Interviewer: Which surface of the target does this binder cover?

Designer: A mostly helical face and an adjoining loop on an ANTAR domain-containing protein from Streptomyces. The binder is a nanobody, and it meets that surface with its CDR loops and part of its framework.

Interviewer: Here is the target sequence: MTADIPASASPAEDAARGNAEHALERVRELQQENTQLHEAVRSHAVVDQAIGVVIATGRLRPEQGWNALVGVSQHTNIKLRHVAELVVEWARTGHLASDVRAELEQQLDRAHAPRPRG

And here is the starting nanobody: QVQLQESGGGLVQPGGSLRLSCAASGFTFSEYHMSWVRQAPGEGREWVSYIEPGDGHAYYARSVKGRFTIARDNVKNTLYLLMDSLKSDDTAVYYCARGDSGNLGSPPKIHWGQGTQVTVSS

The two are predicted to dock like this:
């Protein structure tokens, strides 16, 4: 009793199947790239929202809000997007973890420090 | 020991371009947030650009967005800042900065390079 082995497709059918498989892989790559681009857009949006919270809290110029937010990220080694998410949530709830809150307050103090004459 | 060495600064005319480099050693470069910070005379420090660990997202100050590009080469342990369409307001000392390690039990510290001067003058 011999096992049935599927007959190989013709050269044209093999080429069509190869083209389809390549196209499917390409679609997956593009979908992954699209997802990554959408996440980047969302990440920049939440950072902008957090800058607004910091500006309002500290009565700062926009560039000072940016400086404060990045400063928190760098001094805590927490991703900038995640610091931004915490700050936006703090604006809603009033809760911010004490270590992040302390660093934010230091950054706000730096923003208000007298500038050297120069 | 953590070392950051900037290079590539200089005198350039408005509208010109420069590429800054920061050679990093003494730590696992790809695991750290990296930034460019500038300080103009009589001004405070300004975070110009920030890049997440690995091949993560890059962020820019509004004043440089669209003109500057931050990049990292995790194989060569080098951070770059590509600066196009330079303006006189971009004149500053530019510093490479490594974010904190997140070491519990020690106060957090950012490590800074020595800086490289960029002067945009006609």
């Amino acid at each position: 009793m011999t096992a049935d082995i599927p007959a190989s497709a013709s050269p044209a059918e093999d080429a069509a199947r190869g083209n389809a498989e390549h196209a499917l892989e390409r679609v997956r790559e593009l979908q992954q790239e699209n997802t990554q681009l959408h996440e980047a857009v969302r990440s920049h949006a939440v950072v902008d929202q957090a800058i607004g919270v910091v500006i309002a809290t500290g009565r700062l110029r926009p560039e000072q809000g940016w400086n404060a937010l990045v400063g928190v990220s760098q001094h805590t080694n927490i991703k900038l997007r995640h610091v931004a998410e915490l700050v936006v949530e703090w604006a809603r709830t009033g809760h911010l973890a004490s270590d992040v809150r302390a660093e934010l307050e230091q950054q706000l103090d730096r923003a208000h420090a007298p500038r050297p004459r120069g | 020991q953590v070392q950051l060495q900037e290079s590539g600064g200089g005198l350039v005319q408005p509208g010109g371009s420069l590429r800054l480099s920061c050679a990093a050693s003494g730590f696992t470069f790809s695991e750290y947030h990296m930034s460019w910070v500038r300080q103009a005379p009589g001004e405070g420090r300004e975070w110009v650009s920030y890049i997440e660990p690995g091949d993560g997202h890059a962020y820019y100050a509004r004043s440089v967005k669209g003109r500057f590009t931050i990049a990292r080469d995790n194989v060569k342990n080098t951070l770059y800042l590509l600066m196009d369409s330079l303006k006189s307001d971009d004149t500053a000392v530019y510093y490479c900065a490594r974010g904190d390690s997140g070491n519990l039990g020690s106060p957090p510290k950012i490590h800074w390079g020595q800086g490289t001067q960029v002067t945009v003058s006609s």

How should we read the results?

Designer: Every structure and every change in binding is a computational prediction, not an observation. Numbering runs sequentially along each chain and follows no antibody scheme. Each design is compared with the template, the best design so far.

Interviewer: Does S35K, in CDR1, gain or lose affinity compared with the start?

Designer: It is predicted to lose a great deal. The binder's Ser35 hydrogen-bonds to the target's Gln74, and with lysine there, no reliable bound arrangement emerges. A long, charged side chain probably cannot fit where the small hydroxyl sits. The start remains the template.

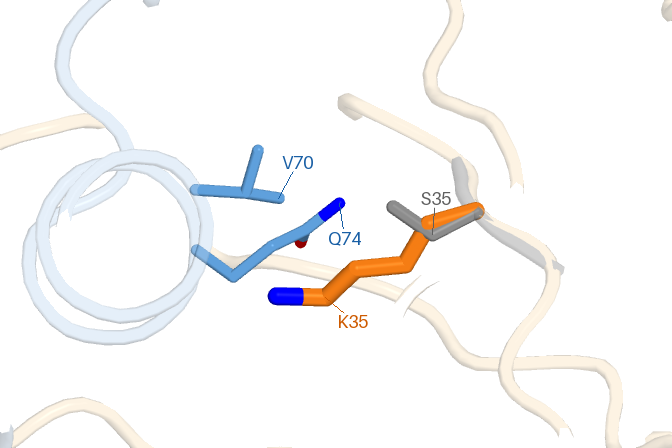
S35K overlaid on the template's pose near target Val70 and Gln74, with the old side chain gray, the new one orange and target residues blue. Throughout, dashed lines are the polar contacts of just the one model drawn; the text counts only contacts that most of the models share.

Interviewer: If we swap in G99L, in CDR3, does the binder hold on any differently?

Designer: Yes, its predicted hold is far weaker. The backbone of the binder's Gly99 hydrogen-bonds to target Gln74, whereas the leucine design has no convincing placement. The loop may need to approach more closely than a bulky side chain allows. Glycine stays.

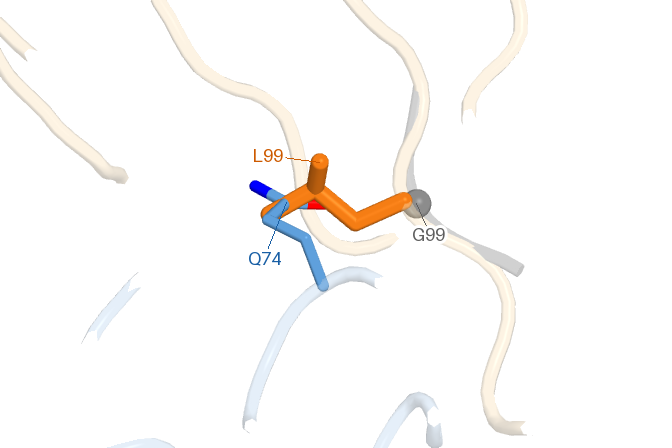
G99L overlaid on the template's pose, beside target Gln74.

Interviewer: Does H57I, in CDR2, damage binding?

Designer: It doesn't; predicted binding improves. The binder's His57 rests against target Ala40. Isoleucine keeps that contact and also reaches target His44, while the binder's Tyr59 gains packing against target Ser43. A branched, nonpolar side chain plausibly fits this stretch of helix more snugly than the polar ring. H57I enters the template.

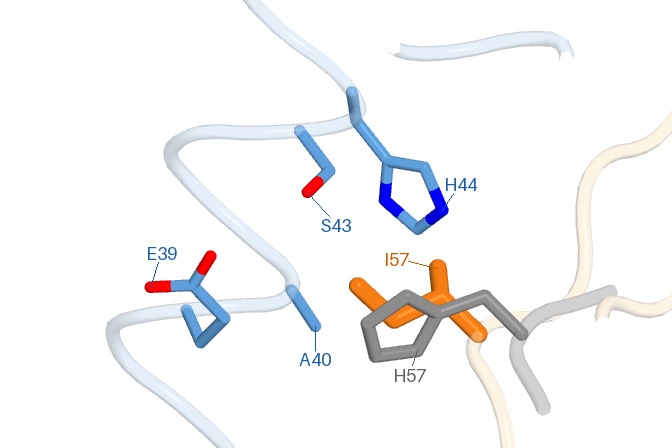
H57I with target Glu39, Ala40, Ser43 and His44.

Interviewer: Would you expect Y59P, also in CDR2, to bind less well than the template?

Designer: Yes, much weaker binding is predicted. The binder's Tyr59 lies against target Ser43, His44, Val47, Trp66 and Leu80, bridging separate parts of the chain. With proline, the complex cannot be modelled with confidence. Proline removes the broad aromatic surface and also constrains the backbone, and either could be responsible. Tyrosine stays.

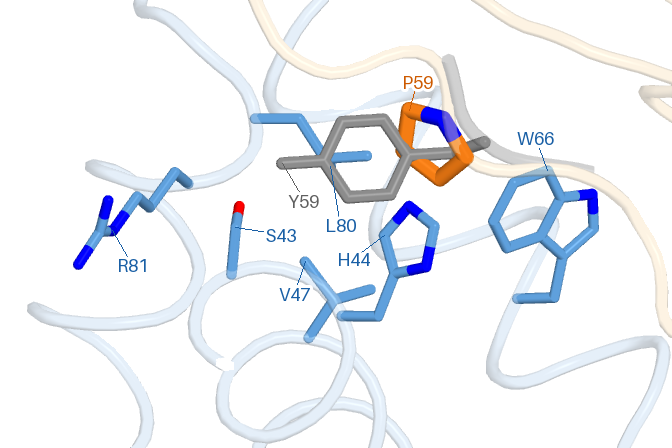
Y59P with target Ser43, His44, Val47, Trp66, Leu80 and Arg81.

Interviewer: Is affinity gained or lost with Y50G, at the start of CDR2?

Designer: The prediction is a loss. The binder's Tyr50 sits against target Leu80 and hydrogen-bonds to its backbone. Glycine only grazes target Trp66, and the nanobody adopts a different orientation. That suggests the tyrosine helps set how the binder sits. The edit is dropped.

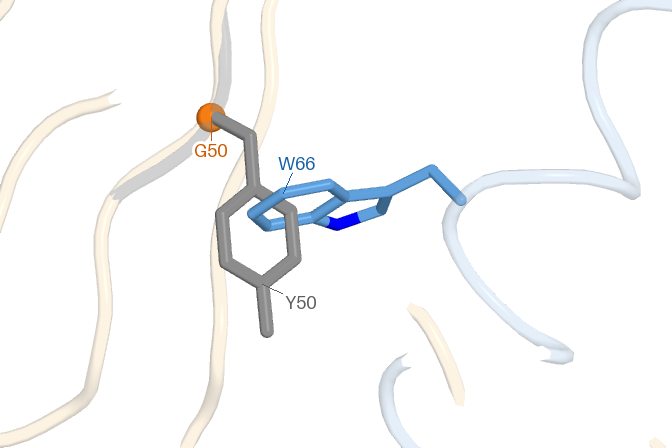
Y50G near target Trp66, with the old binder overlaid on the new pose.

Interviewer: With H33N in CDR1, does the binder's hold change?

Designer: Yes, it is predicted to hold on better. The binder's His33 contacts target Gln74 and Asn77 and hydrogen-bonds to the latter. Asparagine keeps a bond to Asn77 and adds one to the backbone of target Ile78. Its compact amide can both donate and accept hydrogen bonds, which seems to suit this target loop. H33N joins H57I in the template.

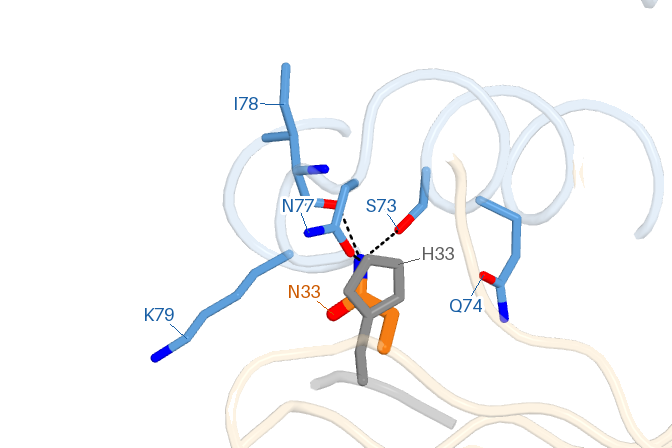
H33N with target Ser73, Gln74, Asn77, Ile78 and Lys79.

Interviewer: Does S35R harm binding?

Designer: It does; predicted binding suffers badly. In place of the bond from the binder's Ser35 to target Gln74, arginine gives no dependable complex. It has plenty of hydrogen-bond donors, so, as with lysine, the likely trouble is bulk, perhaps compounded by charge. Serine stays.

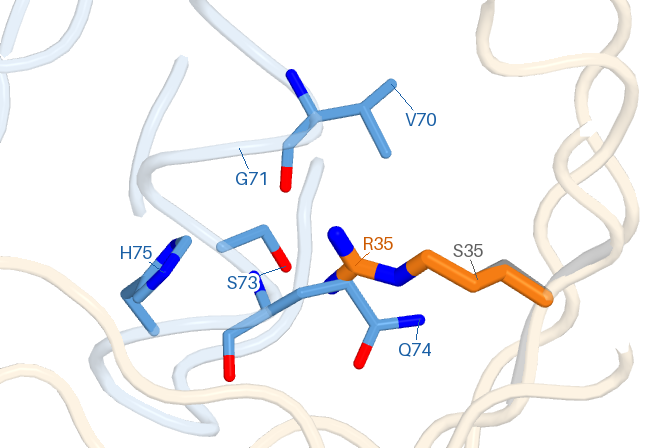
S35R overlaid on the template's pose, with target Val70, Gly71, Ser73, Gln74 and His75.

Interviewer: Would you expect A97Q/D100E, both in CDR3, to bind less well?

Designer: No, better binding is expected. The binder's Ala97 scarcely reaches target Gln74, whereas Gln97 hydrogen-bonds to it through its own backbone. The binder's Asp100 touches target His75 and bonds backbone to backbone with Gln74. Glu100 gives up the His75 contact but extends the backbone pairing to target Thr76 and Asn77.

Elsewhere, the binder's Ser35 gains packing against target Gln74, while its Trp47 and Ile110 lose packing against target Trp66 and Gln74, respectively. Since the new bonds use the backbone, the edits may work by reseating CDR3. Neither can be credited alone, and both enter the template.

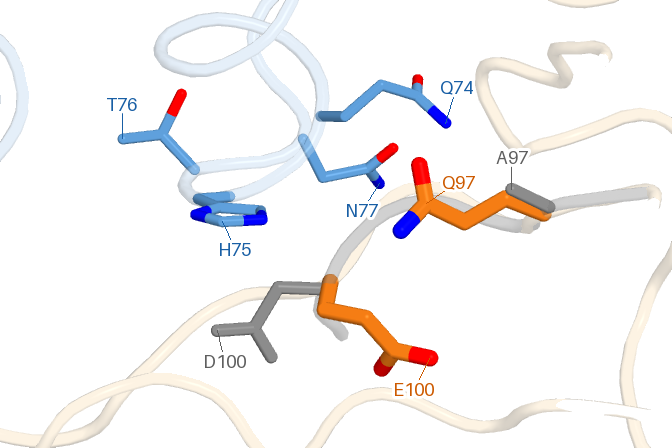
A97Q/D100E with target Gln74, His75, Thr76 and Asn77.

Interviewer: Does Y50Q/Y59Q gain or lose affinity against that template?

Designer: It loses heavily in the prediction. The binder's Tyr50 lies against target Ser73, Gln74 and Leu80, bonding to Ser73 and the Leu80 backbone, while its Tyr59 covers the patch around target Val47 and Trp66. With glutamines, no trustworthy binding mode appears. Flexible polar side chains presumably cannot replace the rings' packing, though the cost of each edit cannot be separated. Both tyrosines stay.

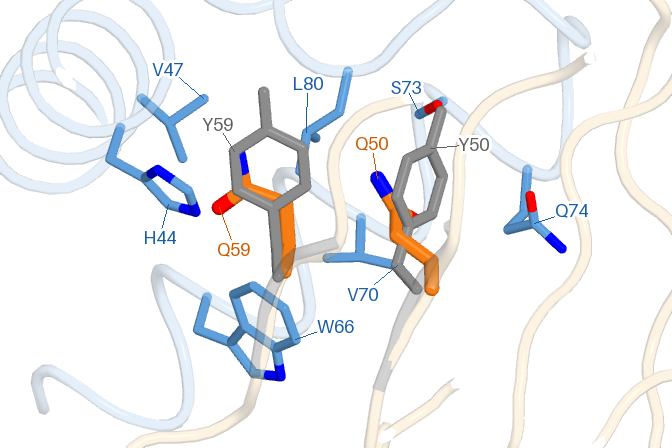
Y50Q/Y59Q overlaid on the template's pose, with target His44, Val47, Trp66, Val70, Ser73, Gln74 and Leu80.

Interviewer: If we put A58S into CDR2, does the binder hold on differently?

Designer: Not really; the modelled hold is about the same. Alanine and serine both hydrogen-bond to target His44 through their backbone, which may be why the side chain matters little. The binder's Glu52 loses contact with target Lys79 at no evident cost. The template is unchanged.

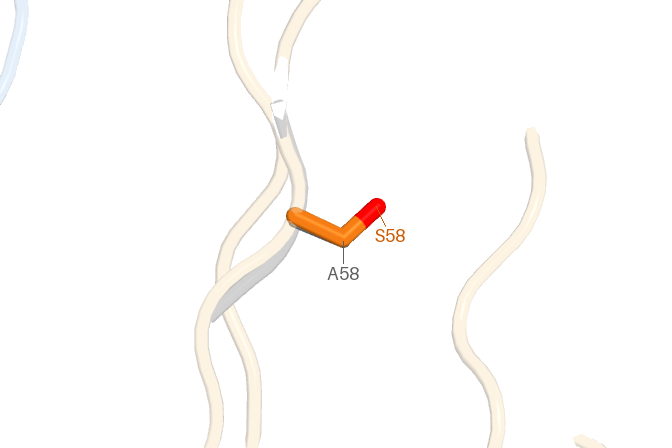
A58S, with no target residue close enough to be drawn.

Interviewer: Does I57T/R98Y, spanning CDR2 and CDR3, damage binding?

Designer: It does, and severely, according to the prediction. The binder's Ile57 rests on target Ala40 and its Arg98 just brushes target Gln74, but neither replacement keeps a consistent contact. The binder's Asn33 also loses its bonds to target Asn77 and Ile78, and its Ser35 loses packing against Gln74.

New hydrogen bonds, from binder Glu31 to target Asn77 and from binder Trp47 to target Asn67, do not compensate, nor does binder Tyr50 meeting target Val70. The disturbance seems to spread into CDR1, but either edit could cause it. Neither is kept.

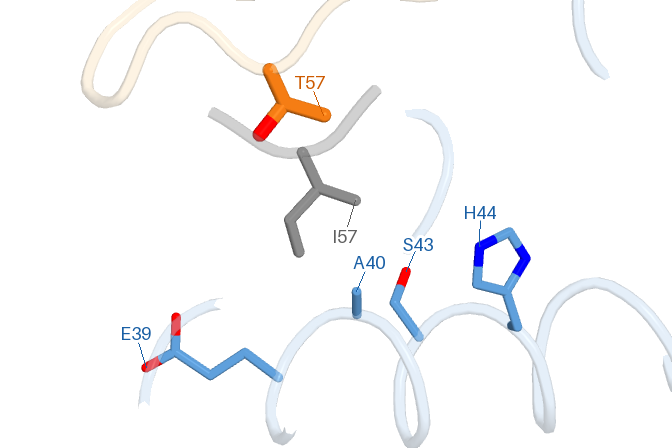
I57T with target Glu39, Ala40, Ser43 and His44.

Interviewer: Is N33R predicted to bind less well than the template?

Designer: Yes, far weaker binding is predicted. In this template, the binder's Asn33 hydrogen-bonds to target Ser73, Asn77 and the backbone of Ile78. Arginine leaves the nanobody without a credible position on the target. It is probably too long for a site that takes histidine or asparagine, and nearby target Lys79 may repel it. Asparagine stays.

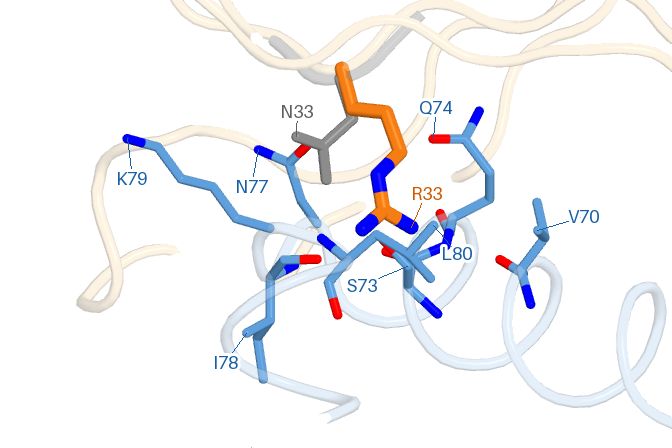
N33R overlaid on the template's pose, with target residues including Ser73, Asn77, Ile78 and Lys79.

Interviewer: Does S101N, in CDR3, gain or lose affinity?

Designer: Neither; predicted affinity is roughly conserved. The binder's Ser101 hydrogen-bonds to the backbone of target Thr76, while asparagine makes no lasting contact. The contacts don't explain why losing that bond costs so little. The template keeps serine.

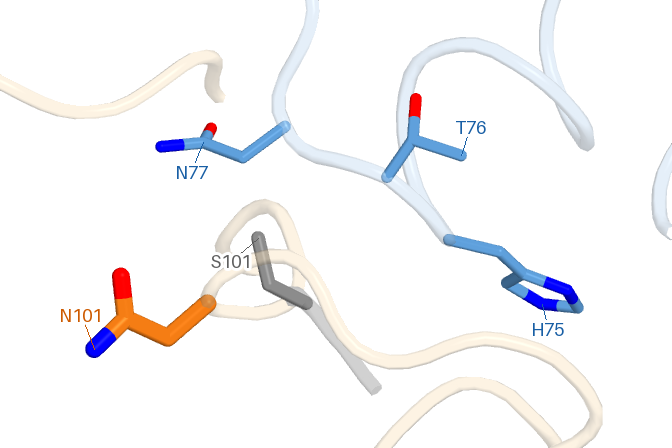
S101N with target His75, Thr76 and Asn77.

Interviewer: Does swapping in E52D, in CDR2, alter the hold?

Designer: Not really; it is computed to be much as before. Both glutamate and aspartate lie against target Lys79, and the binder's Tyr50 trades packing on target Ser73 for Val70. The shorter acid keeps a negative charge beside the lysine and apparently serves as well. Glutamate stays.

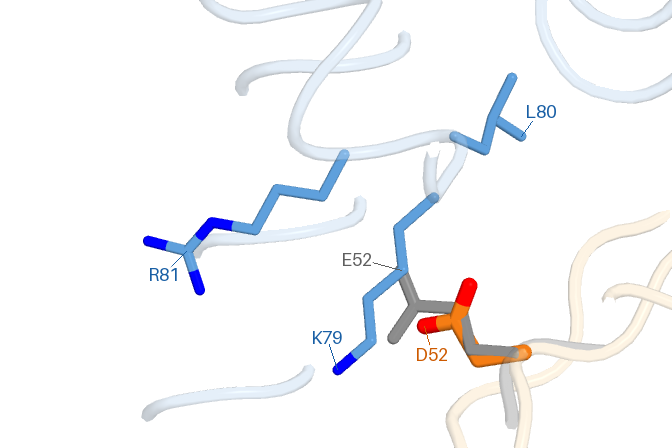
E52D with target Lys79, Leu80 and Arg81.

Interviewer: Is S35Q damaging to binding?

Designer: It is; predicted binding falls sharply. Glutamine still touches target Gln74 but lacks serine's hydrogen bond to it. The binder's framework residue Trp47 also loses its backbone bonds to target Trp66 and Asn67 and its packing against Gly71. That Trp47 regains packing against Trp66, and binder Glu31 and Glu52 gain bonds to target Asn77 and Arg81, respectively, is not enough.

Glutamine is neutral, so size is the simplest explanation it shares with lysine and arginine: a longer side chain may push its neighbours out of place. Serine stays.

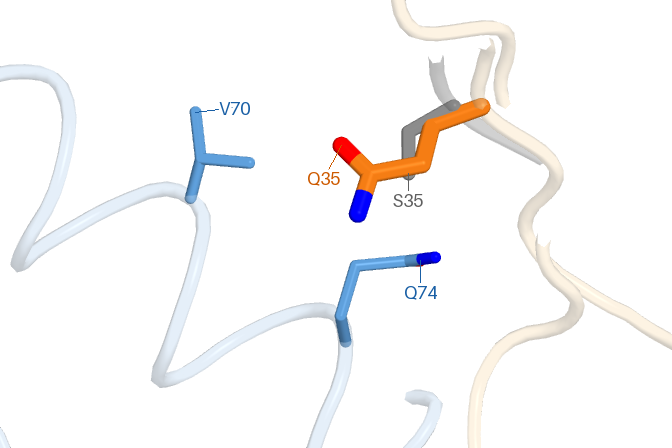
S35Q with target Val70 and Gln74.

Interviewer: Would you expect G99S to bind less well than the template?

Designer: Yes, predicted binding is weaker. The binder's Gly99 now only skims target Gln74 and Asn77. Serine presses against both and hydrogen-bonds to Asn77, and binder Glu100 and Ile110 gain packing against target His75 and Gln74, respectively. However, the backbone bonds from binder Gln97 to target Gln74 and from binder Glu100 to target Thr76 disappear, as does the packing of binder Ser35 against Gln74. Taken with leucine, this suggests that even a small side chain unsettles CDR3. Glycine stays.

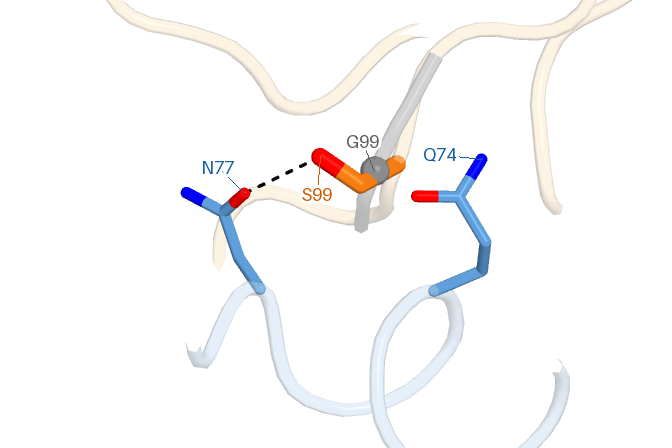
G99S with target Gln74 and Asn77.

Interviewer: Which design comes out best overall?

Designer: The one carrying H33N/H57I/A97Q/D100E. It is predicted to bind far better than the start, and its interface is modelled with confidence.

Its sequence is: QVQLQESGGGLVQPGGSLRLSCAASGFTFSEYNMSWVRQAPGEGREWVSYIEPGDGIAYYARSVKGRFTIARDNVKNTLYLLMDSLKSDDTAVYYCQRGESGNLGSPPKIHWGQGTQVTVSS

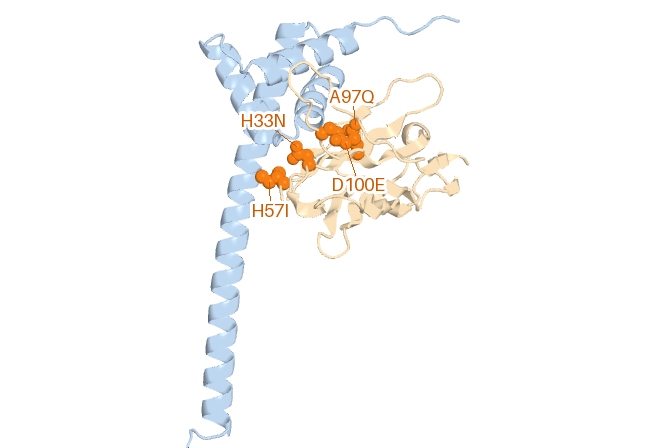
The whole final complex, with the target pale blue, the binder pale orange and the side chains that differ from the start as orange spheres.

Interviewer: What does this target want from a binder?

Designer: Along target Ser73 to Ile78, the predictions favor a close approach with well-placed hydrogen bonds. On the binder, that means a compact amide at 33, serine at 35 and glycine at 99, with Gln97 and Glu100 favored as a pair and bonding through their backbones.

On the neighbouring helical surface they favor aromatic and nonpolar packing: binder Tyr50 against target Leu80, binder Tyr59 across the patch around target Val47 and Trp66, and binder Ile57 against target Ala40. In the framework, Trp47 lies along the target helix from Asn67 to Gln74 and Glu43 forms a salt bridge with target Arg115, though no edit tests either. Binder positions 52, 58 and 101 tolerate the modest changes tried.

The predictions argue against long side chains at binder position 35, arginine at 33, adding a side chain at 99, and stripping away the rings at 50 and 59. They favor judging a new contact by what it displaces, since an added hydrogen bond can cost others nearby.